The target is the bacterial large ribosomal subunit protein uL24.

Target sequence: MYKRVKIRKGDTVKVIAGGNKGKTGTVMQVLRKDDRVLVENVNMVTKHVKPSPANPQGGIEKKEAPIHISNVMVVDASGNATRIGRRRGDDGKLVRYSKKSDQSLN

Starting nanobody, numbered sequentially along the chain: QVQLVESGGGLVQAGGSLRLSCAASGSISSILIMGWYRQAPGKERELVAAILVGSGSTYYADSVKGRFTISRDNAKNTVYLQMNSLKPEDTAVYYCAASRNLGNYDYWGQGTQVTVSS

Folding the sequences together gives this model.
Amino acid sequence: MYKRVKIRKGDTVKVIAGGNKGKTGTVMQVLRKDDRVLVENVNMVTKHVKPSPANPQGGIEKKEAPIHISNVMVVDASGNATRIGRRRGDDGKLVRYSKKSDQSLN
Amino acid sequence: QVQLVESGGGLVQAGGSLRLSCAASGSISSILIMGWYRQAPGKERELVAAILVGSGSTYYADSVKGRFTISRDNAKNTVYLQMNSLKPEDTAVYYCAASRNLGNYDYWGQGTQVTVSS
Repeated sequence: MYKRVKIRKGDTVKVIAGGNKGKTGTVMQVLRKDDRVLVENVNMVTKHVKPSPANPQGGIEKKEAPIHISNVMVVDASGNATRIGRRRGDDGKLVRYSKKSDQSLN
Repeated sequence: QVQLVESGGGLVQAGGSLRLSCAASGSISSILIMGWYRQAPGKERELVAAILVGSGSTYYADSVKGRFTISRDNAKNTVYLQMNSLKPEDTAVYYCAASRNLGNYDYWGQGTQVTVSS
């Protein structure tokens, strides 16, 4: 488990532990207070939605539940789950890079 | 379920440029990675360049860094490979590929021939 690497919305991640191990998806939202992320179509739970004027049918809704960042790894464009390094770019900002490919991440 | 249609291949002299296109259609919402592979006669297929659909992060093989650029038009679901400063060693069939899961490319185009003459 690498530390100090921030996962960003839009990253592709692989789940490395728990009931969703092996699944991959795009980060929809980062829940920074809880060190958790929502990953598209991963860790799906069922919610019962009551009928309302905006949704007269109500019904069953499946939604992503949060996953702790320690249970995912970022995937680089070479297709590898990788640890993330940080280095200063030309503008002085820290940029992320894949330790497996040594190529920058957006 | 996903169709990949390549275009832009051809014959070009060394030092020249080509732009390959790959249009994706069908059930494309689950695609995580799109990329280009190439295979020269008698050689193994190799990954040339790839792009993550979500972030736009890219990858290039060492042999093409600085010469090839992969990009994606999200609105058209089309991936491009701009190939500059072409060398005879770049001669190969180029395949567009797309992946829904890590480690496997699930969908492949038919390939387009690129021939670089000296």

All structures and binding outcomes described here were computed rather than measured.

The first mutant carried I33->W in the binder's CDR1, where isoleucine only grazed the target's A77 and G79. Engineered into the starting design, the swap was predicted to loosen binding greatly. The complex could no longer be modelled reliably, perhaps because the indole needed more room than this target loop allowed. The starting design remained the running best.

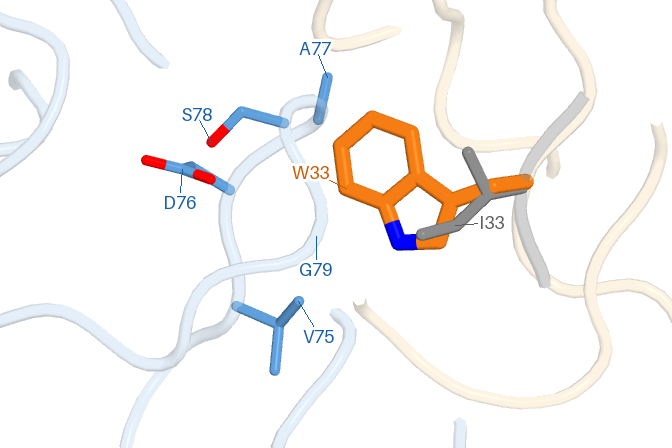
I33->W is overlaid on the earlier pose near V75 through G79, with the old side chain gray, the new one orange and target residues blue. The close-ups each come from a single predicted structure, whose polar contacts are dashed; the text goes by what most predictions agree on, which may be fewer bonds.

In CDR2, S55->R replaced a serine whose backbone hydrogen-bonded to the target's N106 and to the main chain of its G10. In the prediction, the change seemed to hurt badly, leaving the binder's position uncertain. A long, positively charged side chain may have been unwelcome so near the target's own arginines and lysine.

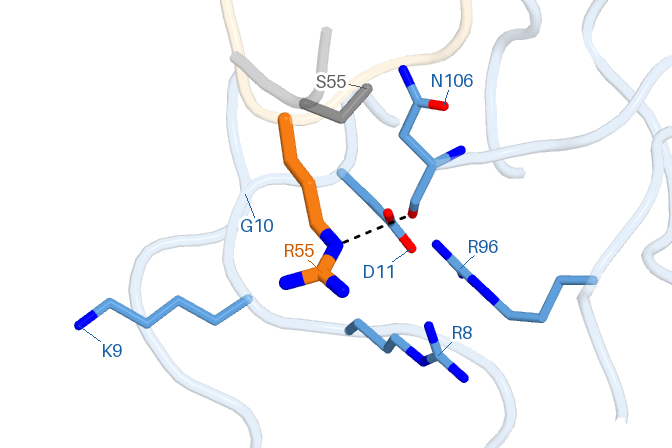
S55->R is shown with the target's R8, K9, G10, D11, R96 and N106.

R100->S shortened a CDR3 arginine that made only glancing contact with the target's T24. Predicted binding after the swap was much weaker, and no dependable arrangement of the two proteins emerged. So slight an original contact did not explain so large a loss.

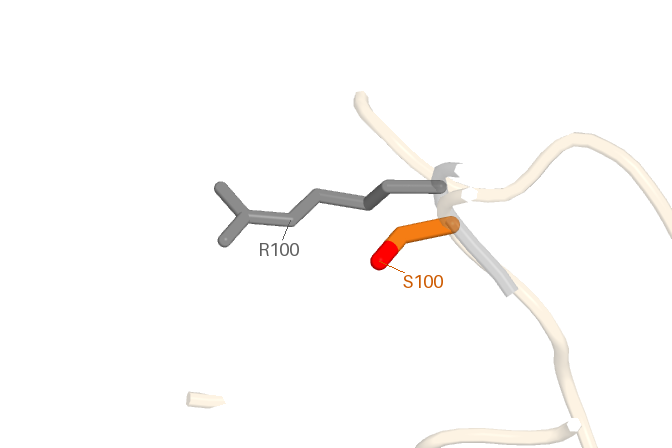
R100->S is shown, with no target residue close enough to be drawn.

The CDR2 swap L52->N altered a leucine that rested against the target's D76 and A77. The mutant was computed to be far looser than the running best, without a well-defined binding mode. Asparagine is shorter and polar, and it probably could not replace leucine's hydrophobic cover over A77.

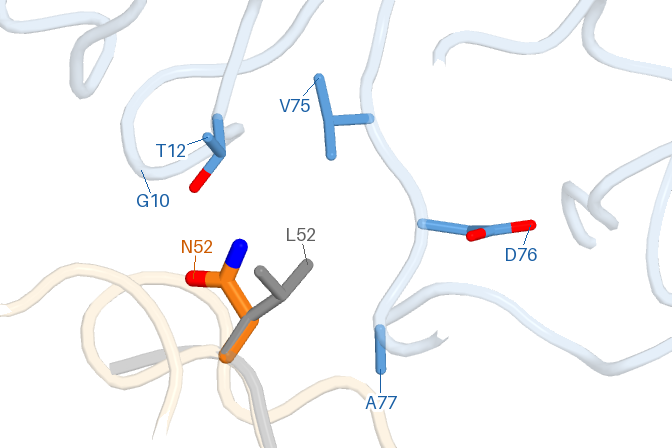
L52->N is overlaid on the earlier pose, near the target's G10, T12, V75, D76 and A77.

L52->K put lysine in place of the same leucine, beside the target's D76 and A77. This swap was predicted to weaken binding sharply. Lysine could in principle pair with aspartate, but no trustworthy complex supported that idea. Both substitutions suggested that the site favored a branched, nonpolar side chain.

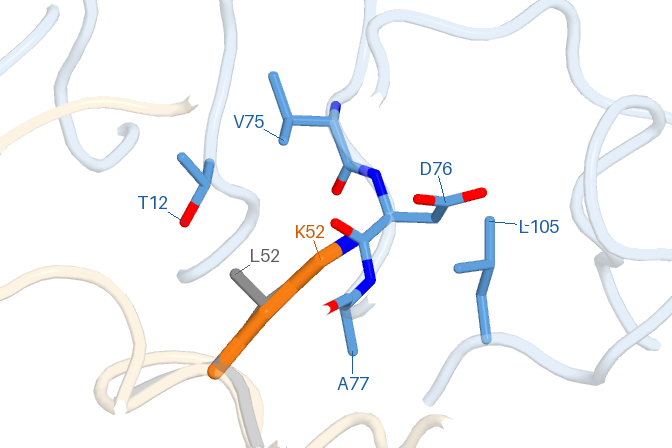
L52->K is overlaid on the earlier pose, near the target's T12, V75, D76, A77 and L105.

R100->K exchanged the arginine at the edge of the target's T24 for another basic residue. The change appeared very damaging in the model, which failed to settle on an interface. Positive charge alone was evidently insufficient. Arginine may have helped to shape CDR3, although its target contacts offered no explanation.

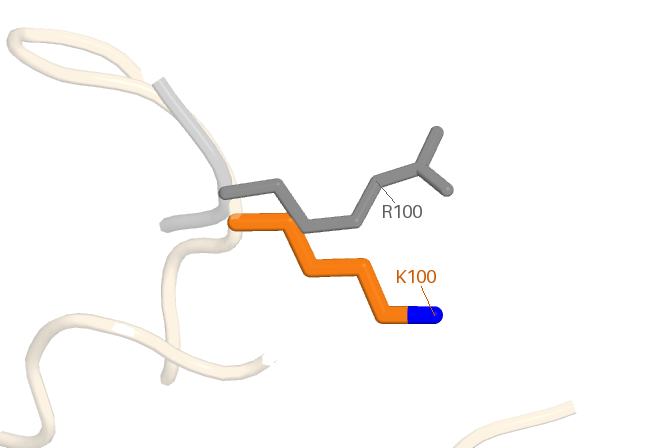
R100->K is shown without target residues, none being near enough to draw.

L102->Y changed the CDR3 leucine that lay against the target's K14, T24, V75 and G79. Binding afterward was expected to be much weaker, and the docking became unreliable. A rigid ring tipped with a hydroxyl was plausibly too large for the space among these residues.

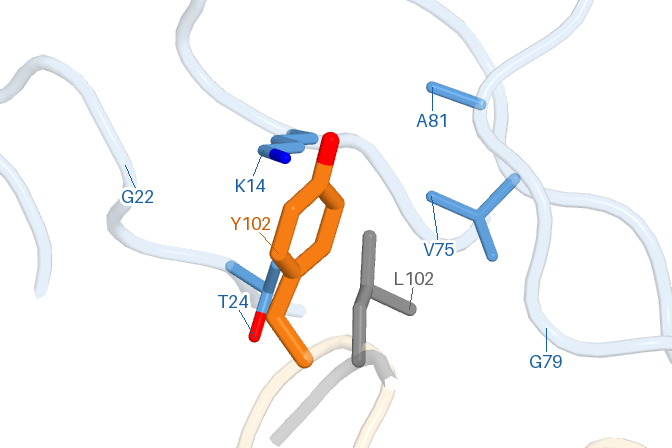
L102->Y is overlaid on the earlier pose, near the target's K14, G22, T24, V75, G79 and A81.

L102->F presented a purely nonpolar ring to the same target patch of K14, T24, V75 and G79. This mutant was predicted to bind far more loosely than the running best, again with no clear placement. Since phenylalanine lacks the hydroxyl, the shared difficulty was probably aromatic bulk.

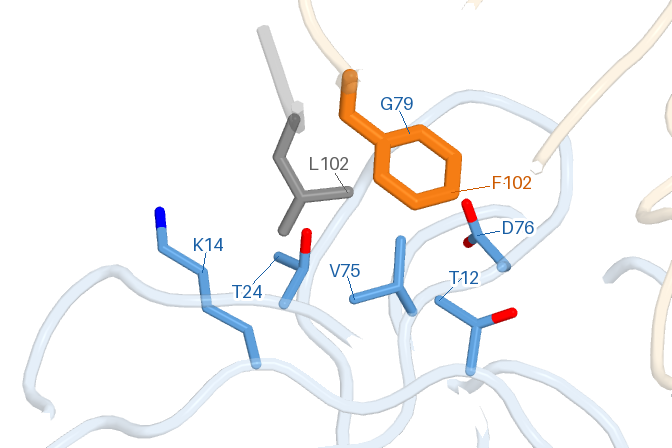
L102->F is shown with the target's T12, K14, T24, V75, D76 and G79.

S55->T added a methyl group to the CDR2 serine whose backbone bonded to the target's G10 and N106. The swap greatly reduced predicted binding and left the interface unresolved. Branching next to the main chain may have strained the turn. With arginine also disfavored, the position seemed to tolerate little beyond serine's size.

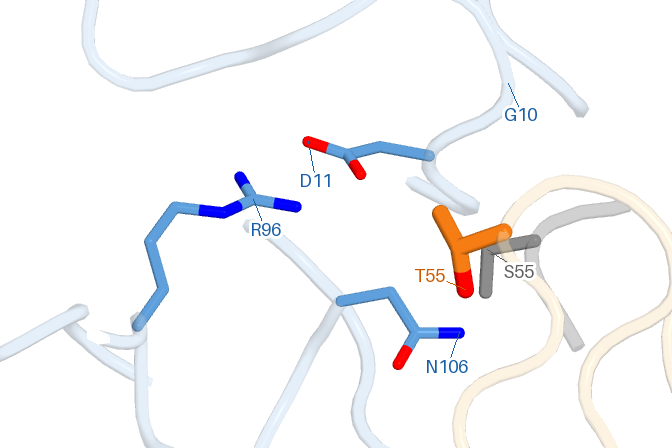
S55->T is shown with the target's G10, D11, R96 and N106.

N101->Y enlarged a CDR3 asparagine that had no consistent contact with the target. By computation, the change seemed to do considerable harm, and no credible complex was obtained. Lost contacts could not account for this, though a disturbance of the loop carrying the binder's L102 was possible.

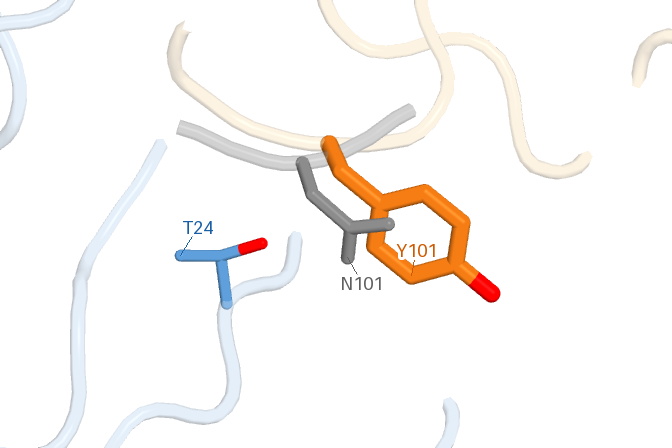
N101->Y is shown with the target's T24.

In CDR2, S57->Q replaced a serine that nestled against the target's L105 and hydrogen-bonded to the backbone of N106. Modelled binding was much weaker afterward, with the binder's orientation in doubt. Glutamine can also form hydrogen bonds, but its polar group probably reached too far to reproduce this one.

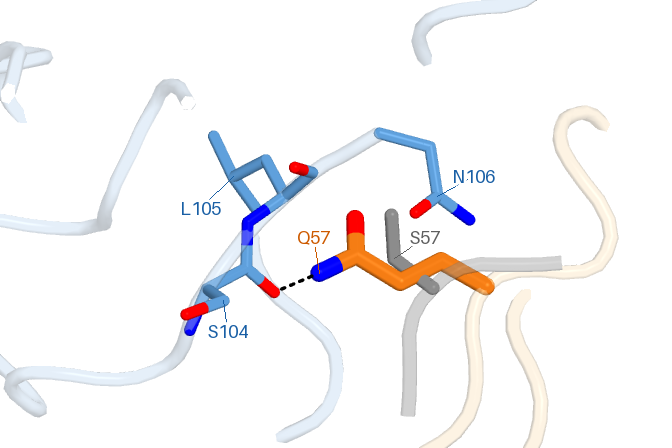
S57->Q is shown with the target's S104, L105 and N106.

A50->Y substituted tyrosine for the CDR2 alanine that touched the target's A77. The mutant was predicted to be far looser than the running best and could not be docked convincingly. Two alanines in contact leave little spare room, so the ring likely obstructed the target loop's approach.

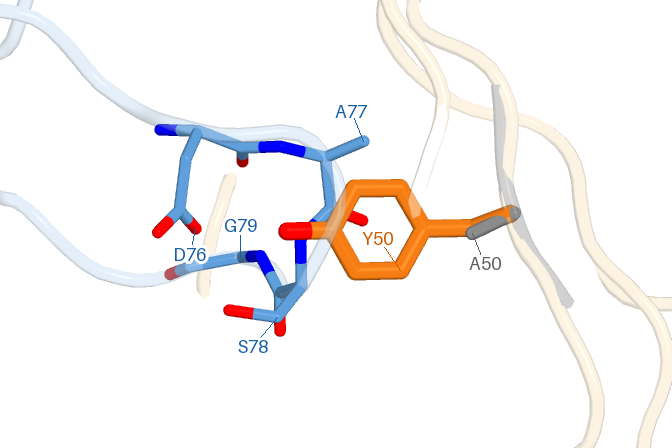
A50->Y is overlaid on the earlier pose, near the target's D76, A77, S78 and G79.

G56->P changed the CDR2 glycine whose backbone hydrogen-bonded to the target's N106. The swap was predicted to loosen binding, though less severely than those before it, and the bound geometry was uncertain. Proline lacks an amide hydrogen and restricts the main chain, either of which could have upset that bond.

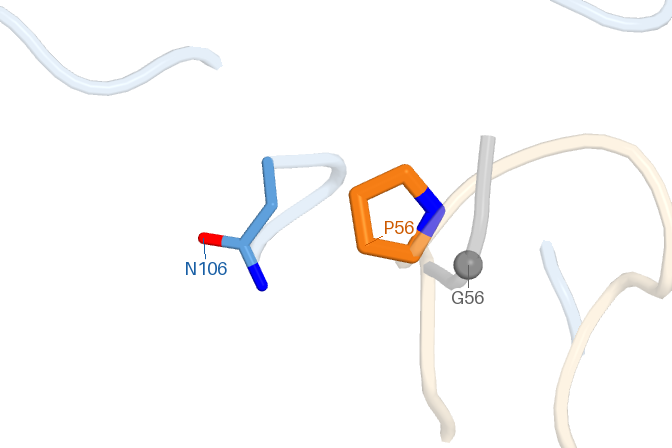
G56->P is shown with the target's N106.

L102->V shortened the CDR3 leucine that contacted the target's K14, T24, V75 and G79. The change seemed to help predicted binding greatly, and this mutant became the running best. Valine retained the contacts with V75 and G79 but gave up the other two. Meanwhile, the binder's L32 came against the target's G25, and its I33 settled onto A77. The smaller hydrophobic group probably let CDR1 approach more closely, consistent with the poor results for aromatic rings.

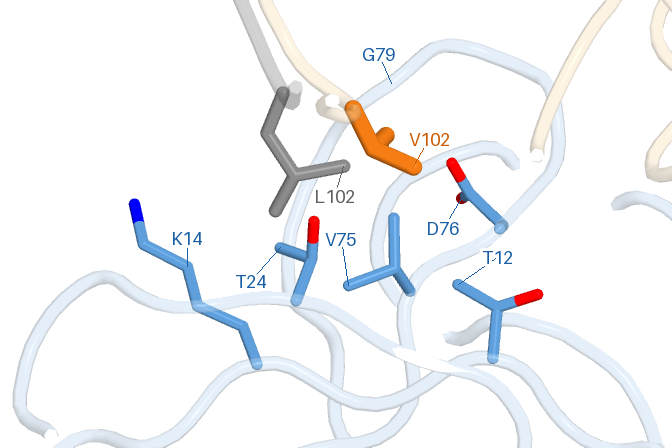
L102->V is shown with the target's T12, K14, T24, V75, D76 and G79.

With V102 in place, I51->G removed the side chain of a CDR2 isoleucine that only brushed the target's A77. Computed binding was much weaker, and no reliable complex remained. The faint contact hardly explained this. More likely, the side chain supported the nanobody's own fold at the base of CDR2.

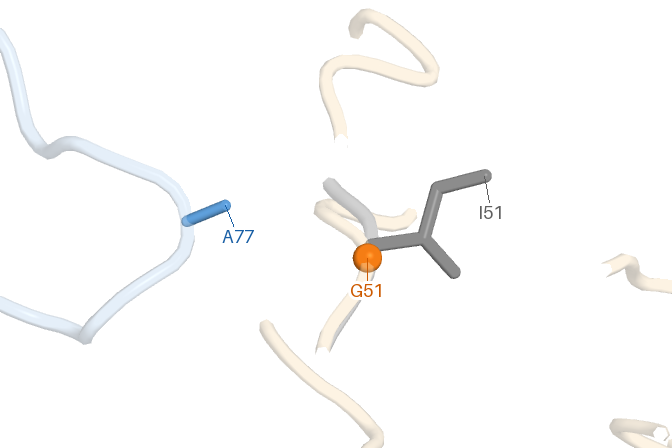
I51->G is shown with the target's A77.

S57->L placed a hydrophobic residue where the binder's serine touched the target's L105 and bonded to the main chain of N106. The mutant was expected to bind far more loosely than the running best, and its placement was ambiguous. Leucine could not make the side-chain hydrogen bond. Together with glutamine, it pointed to a need for a short polar group.

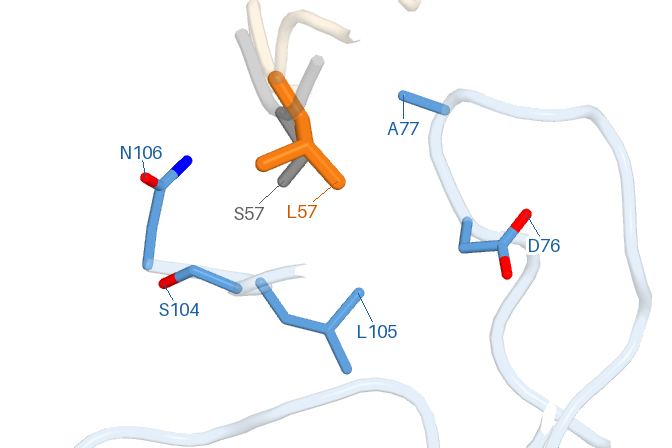
S57->L is shown with the target's D76, A77, S104, L105 and N106.

G54->A added a methyl group to a CDR2 glycine that lay just within reach of the target's G10 and T26. Introduced into the running best, the swap was predicted to tighten binding, and it was carried forward alongside V102. Alanine made firm contact with T26, while the binder's S55 lost its backbone hydrogen bond to G10. The added packing, perhaps with a stiffer loop, apparently outweighed that loss.

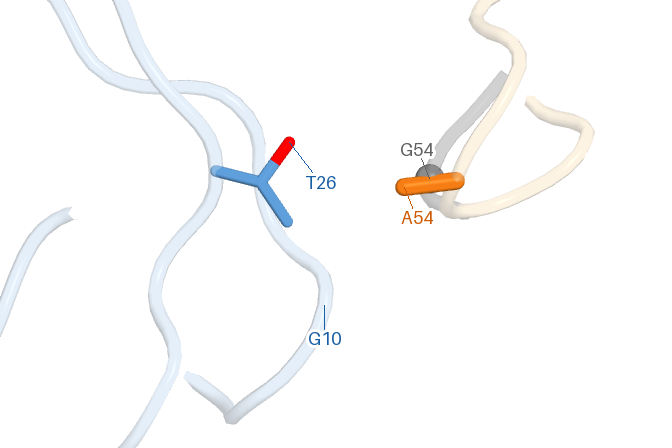
G54->A is shown with the target's G10 and T26.

I51->V trimmed one carbon from the CDR2 isoleucine on the fringe of the target's A77. The change seemed to do essentially nothing to predicted binding and was not kept. Valine touched A77 just as lightly, although the binder's K65 lost contact with the target's Q103. Unlike glycine, a branched hydrophobic residue presumably preserved the support beneath CDR2.

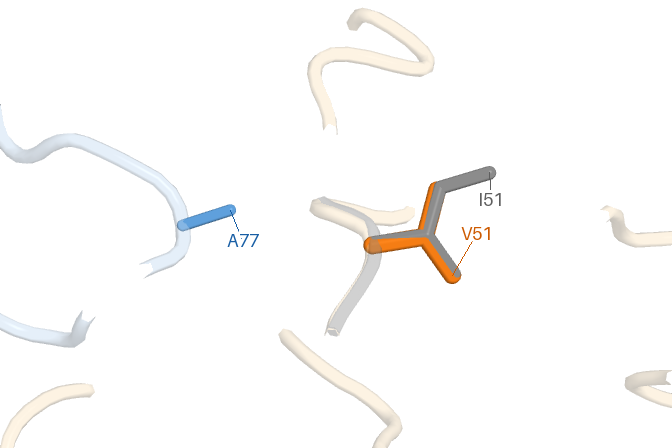
I51->V is shown with the target's A77.

The best design overall combined L102->V and G54->A. It was predicted to bind far better than the starting nanobody, with a confidently modelled interface.

Final sequence: QVQLVESGGGLVQAGGSLRLSCAASGSISSILIMGWYRQAPGKERELVAAILVASGSTYYADSVKGRFTISRDNAKNTVYLQMNSLKPEDTAVYYCAASRNVGNYDYWGQGTQVTVSS

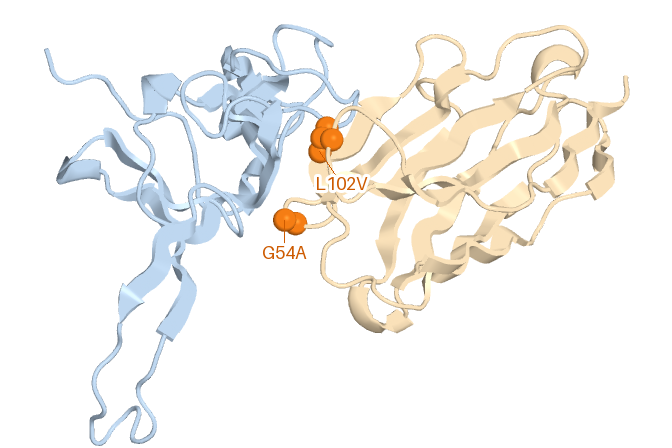
The whole final complex is shown with the target pale blue, the binder pale orange and the side chains that differ from the start as orange spheres.

For this target, the predictions favor compact nonpolar side chains around the V75 to G79 segment. In the final model, the binder's I33, A50 and L52 surrounded the target's A77, with L52 also reaching T12 and D76. The binder's V102 covered T24, V75 and G79 and hydrogen-bonded to T24 through its backbone. Its L32 also met T24, and A54 supplied a methyl group against T26.

Along the target's C-terminal stretch, the predictions favor small residues and precise hydrogen bonds. The binder's S55 and G56 engaged N106 through their backbones, while S57 bonded to its main chain and lay against L105. The binder's Y59 spanned A77, S78, S101 and Q103, and framework residues Y60 and K65 also held Q103, although none of these three was varied.

The predictions also favor keeping a branched hydrophobic residue at binder position 51 and retaining R100 and N101, despite their sparse target contacts. They argue against aromatic rings at 33, 50 and 102, polar or charged residues at 52, larger side chains at 55 and 57, and proline at 56. Both predicted gains came from adding or removing a single carbon, suggesting that this surface rewards close fit more than bulk.